# Side-chain edits in a minibinder against a DUF7298 protein

Target, a DUF7298 domain-containing protein: MGAGLYPPPTNANLPRGTRYYSALGATAYVGDTETRAYLATFDAEPTRLYRITLNLAVVDSDSDNTTYRGAMQSATVRARWALGTDATVSSSDLGAFFASTFTDDSTSGSGQNHDWFLGGVTAGPVAVAITLKATRSPATGTGGLGQVRILTQGGNTTSLHIEDIGAWPPP

Starting binder, 70 residues: DDDAEIDDDDSDADKLEVRNFRAFLKELVKELKAGSVSASNVQQMIRYQVRKFGKKFEKRMWRIYRKLAQ

In silico complex, binder last:
């Protein structure tokens, strides 16, 4: 390189890596009302595409509806986002997935990974919330509670990872 | 029709089970129609519920799903 060397051109399509990572603790039990389980904040740029990955270790259910086999449950796990440092259950929806639960004993769910994608947002802080609710059939009308939670248990760790994976819009 | 797939000859327990399947499927399909979840994820959840709790209702549950997903 000669005199007057400039920095190499940045290839916008290259990923720029991690913007947020956390191992996550267990949640409280949640019923059929969407409840924020986790909150992350990162600095966004409007020309970048971000991948939000939840590595969900275990979904657990409280089996307080043991009186009837009709307890049909899953957990709804949703990502929401907002500009700034706070995102709530009213914030913009990124989508969801259903995690299976079985109403037997403690930690009967399977681990799952799920990705959401966010791009083209205003520069500055962005908040991402992971929300949780039980998605269930009604109890037999007697008011039993089928609640769900996310666990981290034994070497099986729930985590949230937000990565800059390239340019927005993608090529 | 909320009472679709309920047979008058079903026991009271079976009628309740079908209503519970329908209510559960309505929640799953609501998210599917909103574009919030994938069809494969919804179908996987239906398979789990059929396998665990409702094998004798399997054909009815898939019929309810197909009508709700239209």
């Amino acid at each position: 390189m000669g005199a007057g060397l400039y920095p190499p051109p940045t290839n916008a399509n290259l990923p720029r890596g991690t913007r947020y990572y956390s191992a996550l603790g267990a949640t409280a039990y949640v019923g059929d009302t969407e409840t924020r389980a986790y909150l992350a904040t990162f600095d966004a740029e409007p020309t970048r595409l971000y991948r939000i990955t939840l590595n969900l270790a275990v979904v657990d259910s409280d089996s307080d509806n043991t009186t009837y086999r009709g307890a049909m449950q899953s957990a709804t796990v949703r990502a929401r986002w907002a500009l700034g440092t706070d995102a709530t259950v009213s914030s913009s929806d990124l989508g969801a997935f259903f995690a299976s639960t079985f109403t037997d004993d403690s930690t009967s769910g399977s681990g799952q990974n799920h990705d959401w994608f966010l791009g083209g947002v205003t520069a500055g802080p962005v908040a991402v919330a992971i929300t949780l609710k039980a998605t269930r059939s009604p109890a037999t009308g007697t008011g039993g509670l089928g609640q769900v939670r996310i666990l981290t248990q034994g070497g099986n760790t729930t985590s949230l990872h937000i990565e800059d994976i390239g340019a927005w819009p993608p090529p | 029709d909320d009472d679709a797939e309920i047979d008058d000859d079903d026991s009271d327990a079976d009628k309740l089970e079908v209503r519970n399947f329908r209510a559960f499927l309505k929640e799953l399909v609501k998210e599917l129609k909103a574009g919030s979840v994938s069809a494969s994820n919804v179908q996987q959840m239906i398979r789990y519920q059929v396998r665990k709790f409702g094998k004798k209702f399997e054909k009815r549950m898939w019929r309810i799903y197909r009508k709700l997903a239209q």

The site on the target spans several strands, which carry Met72, Phe98, Arg78 and Asp93, and adjoining loops, which carry Gly70, Ser100, Phe102 and Pro138. The binder faces it with helices 1 and 2 and the loop between them.

All structures and outcomes here are computed, not measured: each effect comes from comparing predicted interfaces. Every candidate is made from and judged against the reference, the best design so far, which is initially the starting binder.

## S36D

What happens when the binder's loop residue Ser36 becomes aspartate?

Computed binding goes down sharply. Ser36 hydrogen-bonds to target Asp93 and pairs its backbone with that of target Ala96, whereas the candidate cannot be placed reliably. A negative charge beside Asp93 is plausibly repelled.

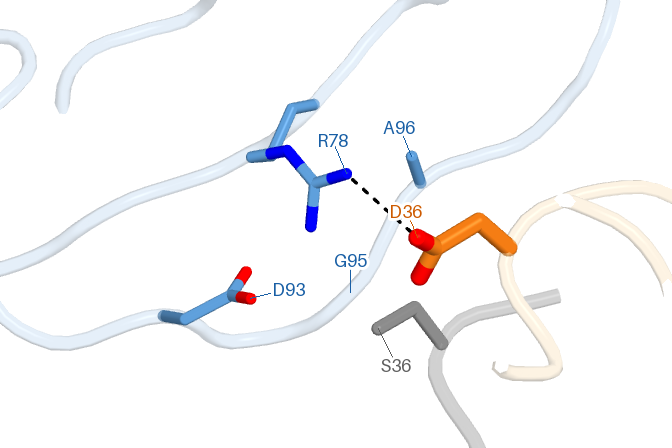
S36D near target Arg78, Asp93 and Ala96, with the old side chain gray, the new one orange and target residues blue. Dashes in these pictures mark polar contacts in a single prediction; the text counts only contacts that most of the models share.

## F24L

How does leucine compare with Phe24 in binder helix 1?

The edit is predicted to be very damaging. Phe24 rests against target Met72, Gln73 and Arg136; with leucine, no dependable complex emerges. This surface may need a broad aromatic ring to cover it.

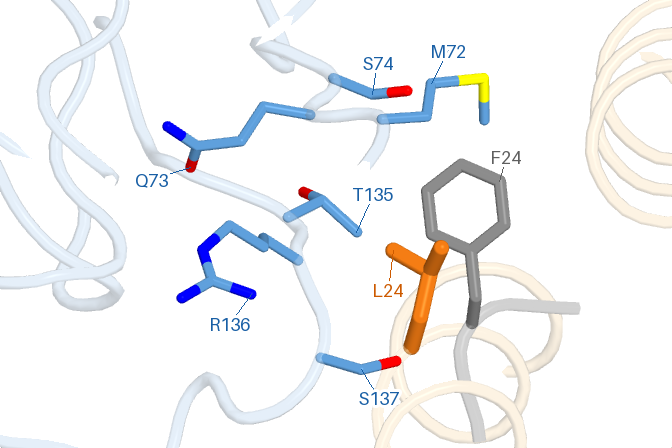
F24L beside target Met72, Gln73 and Arg136.

## S36T+Q49R

What follows from threonine in the binder's loop together with arginine in helix 2?

The modelled interface deteriorates severely. Ser36 originally bonds to target Asp93 and Ala96, and Gln49 lies against target Met72, but the new arrangement is uncertain. Either branching in the loop or a long, charged side chain near Met72 could be responsible.

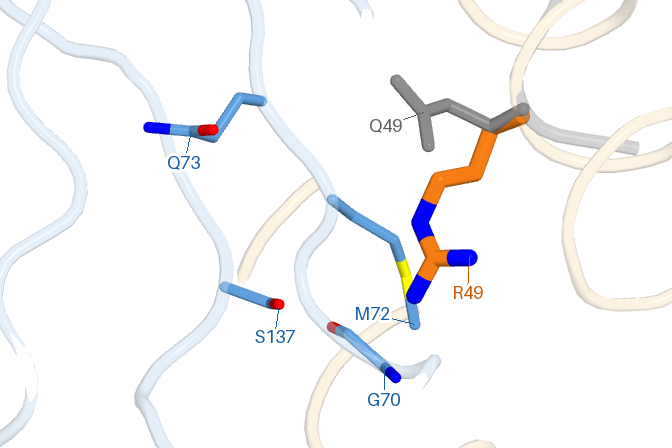
Q49R overlaid on the reference pose, near target Gly70, Met72 and Gln73.

## F53Y

What does a hydroxyl on Phe53, in binder helix 2, do?

Computed binding goes far down. Phe53 leans on target Arg69, while the tyrosine candidate has no well-defined placement. The hydroxyl may lack room or a hydrogen-bond partner.

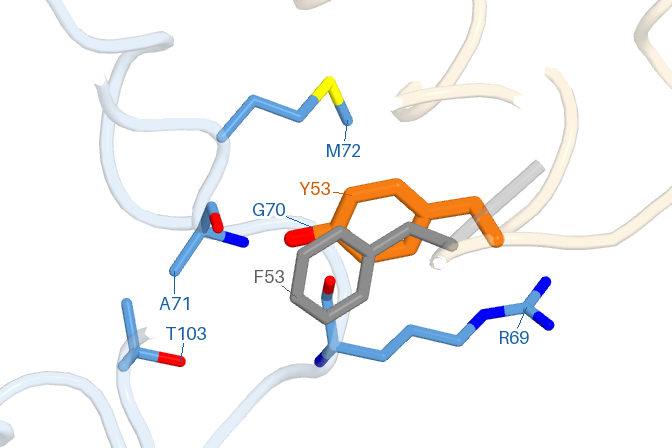
F53Y overlaid on the reference pose, near target Arg69, Gly70 and Met72.

## N41Y+Q49F

How does binder helix 2 fare with two amides exchanged for aromatic rings?

The pair is predicted to be highly damaging. Asn41 touches target Phe98 and hydrogen-bonds to its backbone, and Gln49 meets target Met72. The rings' contacts cannot be assigned. Added bulk or lost amide bonding could explain the result, and neither edit is isolated.

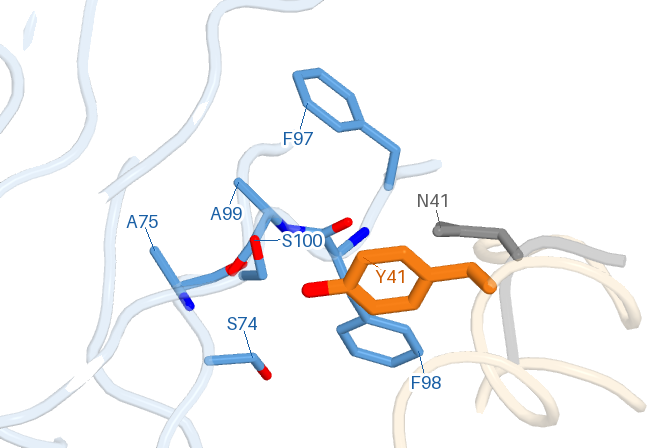
N41Y overlaid on the reference pose, near target Phe97, Phe98 and Ala99.

## M61F

What changes with phenylalanine at Met61 in binder helix 3?

Computed binding stays about level, and the edit is not kept. Met61 has no consistent target contact, and the ring only grazes target Met72. The bond from binder Ser36 to target Asp93 disappears, suggesting that it is dispensable.

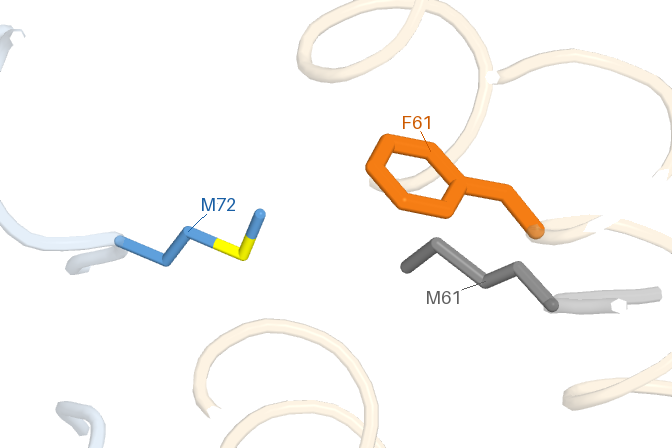
M61F beside target Met72.

## M45L

What comes of replacing Met45 in binder helix 2 with leucine?

The modelled interface deteriorates greatly. Met45 lies across target Phe98 and Ser100, but leucine leaves the docking unresolved. Both are hydrophobic, so methionine's reach and unbranched shape probably matter.

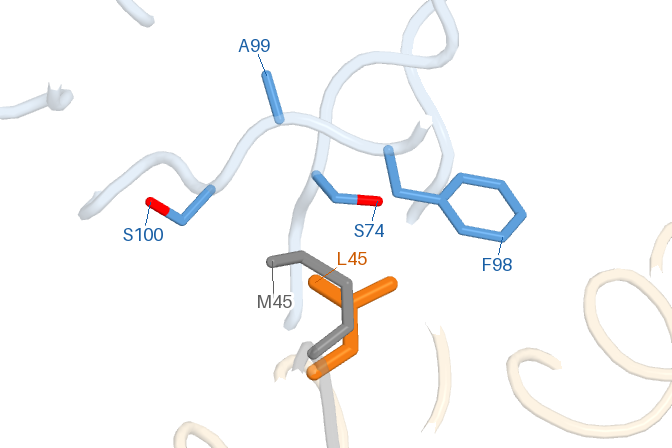
M45L overlaid on the reference pose, near target Phe98 and Ser100.

## Y48H

How does histidine perform in place of Tyr48 in binder helix 2?

Computed binding goes down. Tyr48 sits against target Ser100, whereas the candidate's position is uncertain. A more polar ring may suit this spot less well.

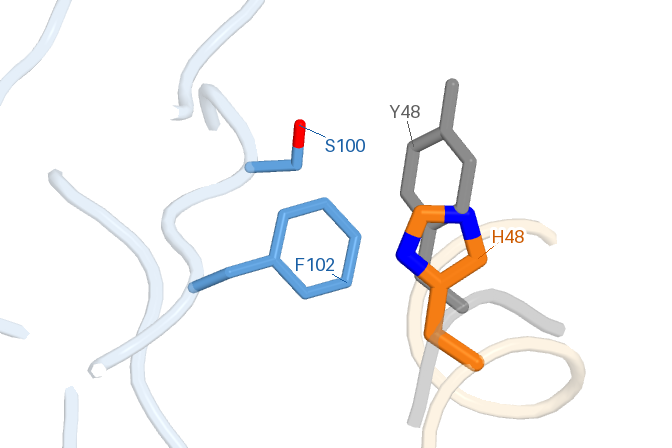
Y48H overlaid on the reference pose, near target Ser100 and Phe102.

## A23F

What if Ala23 in binder helix 1 grows into phenylalanine?

This is predicted to be severely damaging. Alanine's methyl group fits against target Pro138, and the enlarged version finds no convincing fit. Crowding against that loop is a likely cause.

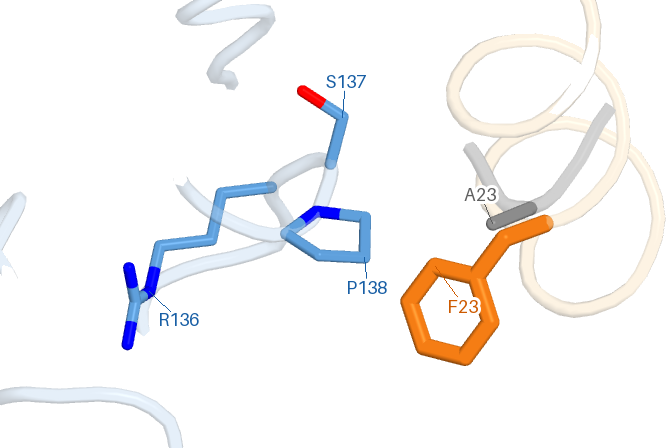
A23F overlaid on the reference pose, near target Ser137 and Pro138.

## E17D+V37R

What results from a shorter acid in binder helix 1 plus arginine in the loop?

Computed binding goes down steeply. Glu17 forms a salt bridge with target Arg69, and Val37 contacts target Ala96 and Phe98; neither replacement can be located with confidence. Arginine may be ill suited to that nonpolar patch, though the shorter acid could also contribute.

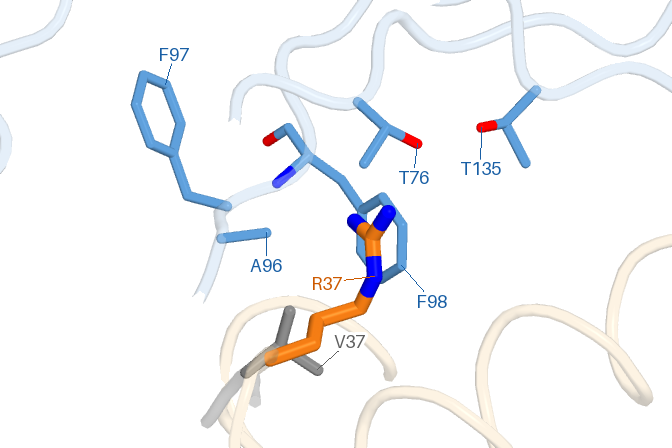
V37R overlaid on the reference pose, near target Ala96 and Phe98.

## Y48I

How does isoleucine perform in place of binder Tyr48?

The modelled interface improves, and this candidate becomes the reference. Isoleucine only brushes target Ser100, where tyrosine makes fuller contact. Binder Lys52 gains a hydrogen bond to the backbone of target Ala71, and binder Phe53 reaches target Gly70, while binder Ser36 loses its bond to target Asp93. A smaller nonpolar side chain may let helix 2 settle more favorably.

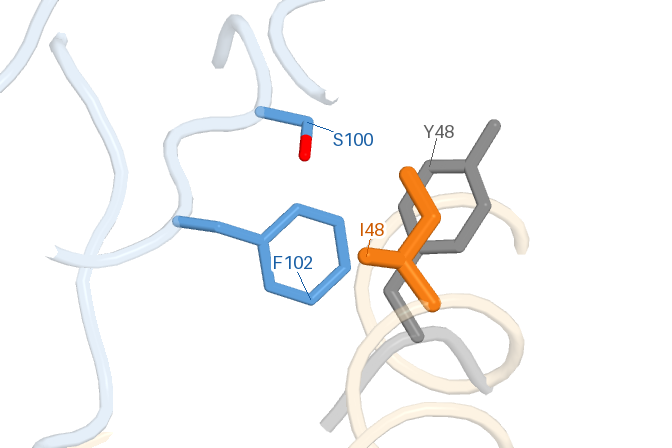
Y48I beside target Ser100 and Phe102.

## F24R+L28F

What do arginine at 24 and phenylalanine at 28 do in binder helix 1?

Together they are predicted to be very damaging. In the reference, Phe24 covers target Met72, Gln73, Ser74, Thr135 and Arg136, and Leu28 meets target Phe98. The candidate yields no trustworthy arrangement. Trading a ring for a charge, crowding Phe98, or both may be the cause.

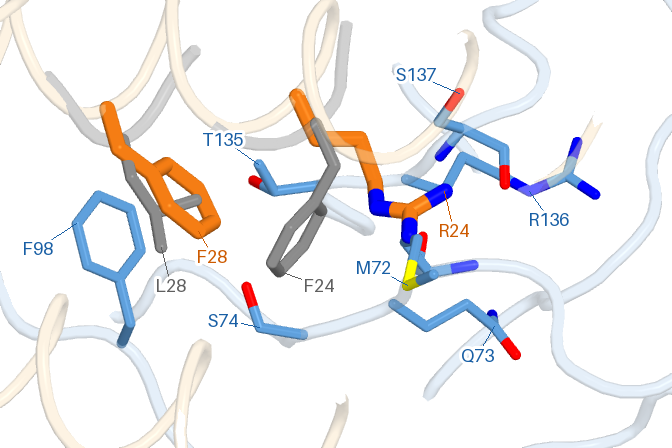
F24R+L28F overlaid on the reference pose, near target Met72, Phe98 and Arg136.

## F24Y

What does a hydroxyl on binder Phe24 do?

Computed binding goes up, so F24Y joins Y48I in the reference. Tyrosine retains the packing against target Met72, Gln73, Thr135 and Arg136, though not Ser74. Keeping the ring fits the apparent aromatic preference, but these contacts do not explain the gain.

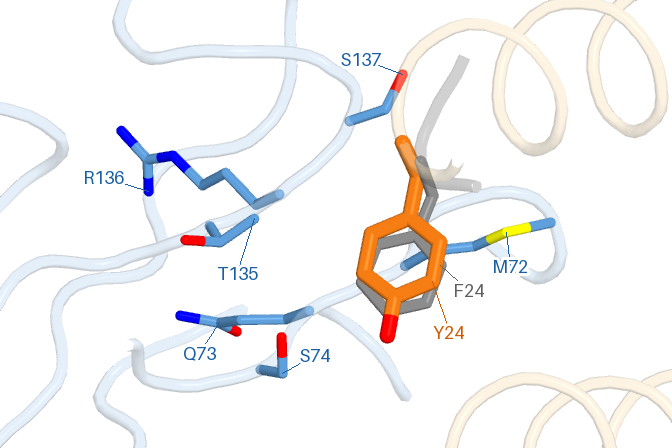
F24Y among target Met72, Gln73, Ser74 and Arg136.

## E17I+F21M

How does binder helix 1 fare with isoleucine at 17 and methionine at 21?

The pair is predicted to be strongly advantageous, and both edits enter the reference. Glu17's salt bridge to target Arg69 and packing against Gly70 give way to light contact between Ile17 and target Gly70 and Met72. Met21 rests on target Met72, as Phe21 does.

Elsewhere, binder Gln49 gains a hydrogen bond to the backbone of target Gln73, binder Met45 shifts from target Ser100 to Ala99, and binder Tyr24 leaves target Thr135 and Arg136. This suggests that the helices reseat, although neither edit can be credited alone.

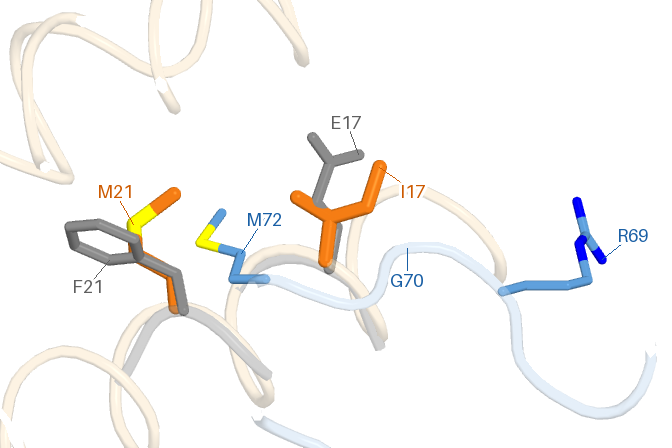
E17I+F21M beside target Arg69, Gly70 and Met72.

## I17T

What happens when binder Ile17 becomes the smaller, polar threonine?

The edit is predicted to be tolerated, with little change, and the reference stands. Both side chains skim target Gly70 and Met72. Binder Asn20 gains contact with target Gly70 and loses a backbone hydrogen bond to target Ser137. Position 17 apparently need not be strongly hydrophobic.

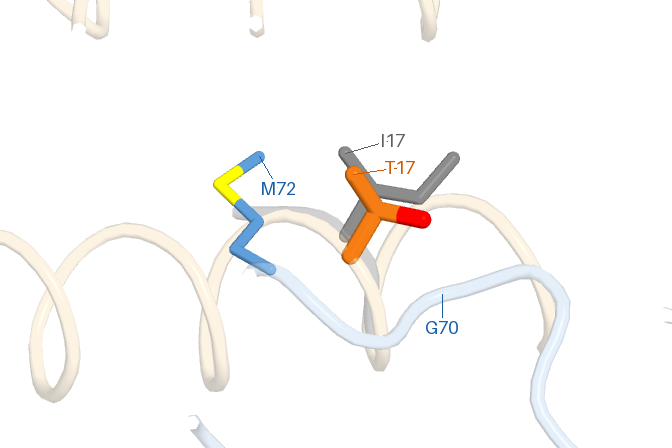
I17T beside target Gly70 and Met72.

## E17I+F21M+F24Y+Y48I

The best design overall combines these four edits, and its computed binding is far above that of the start.

Its sequence: DDDAEIDDDDSDADKLIVRNMRAYLKELVKELKAGSVSASNVQQMIRIQVRKFGKKFEKRMWRIYRKLAQ

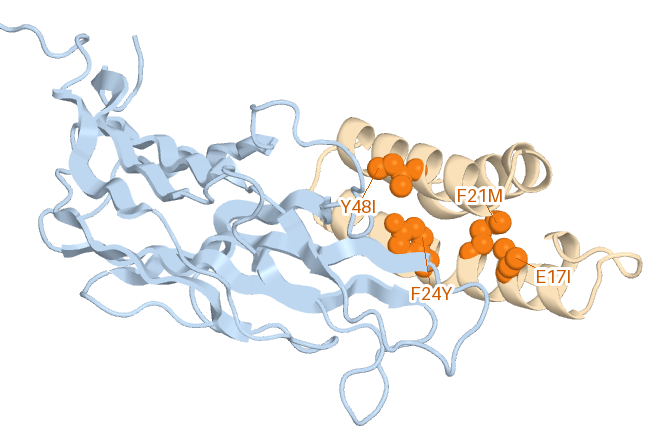
The whole final complex, with the target pale blue, the binder pale orange and side chains that differ from the start as orange spheres.

## What this target wants from a binder

The predictions favor covering two hydrophobic target residues. Phe98 takes the aliphatic side chains of binder Leu28, Val37, Val42 and Met45, with methionine preferred to leucine at 45. Met72 takes binder Met21, Tyr24, Phe53 and Met61. Of the side chains tried, tyrosine does best at 24 and phenylalanine at 53.

Polar contacts surround this packing in the final model. Binder Asn41, Gln49 and Lys52 hydrogen-bond to the target backbone at Phe98, Gln73 and Ala71, respectively, and binder Ser36 pairs backbones with target Ala96. Binder Tyr24 bonds to target Ser74, binder Asn20 bonds to target Gly70 and Ser137, and binder Glu31 forms a salt bridge with target Arg78.

At the binder's lightly contacting positions, the predictions favor isoleucine at 48 and accept isoleucine or threonine at 17, with no salt bridge needed there. They disfavor a bulky ring at 23, leucine at 24, an acid at 36 and histidine at 48. Larger replacements at 28, 37, 41 and 49 also look risky, though that evidence comes only from paired edits.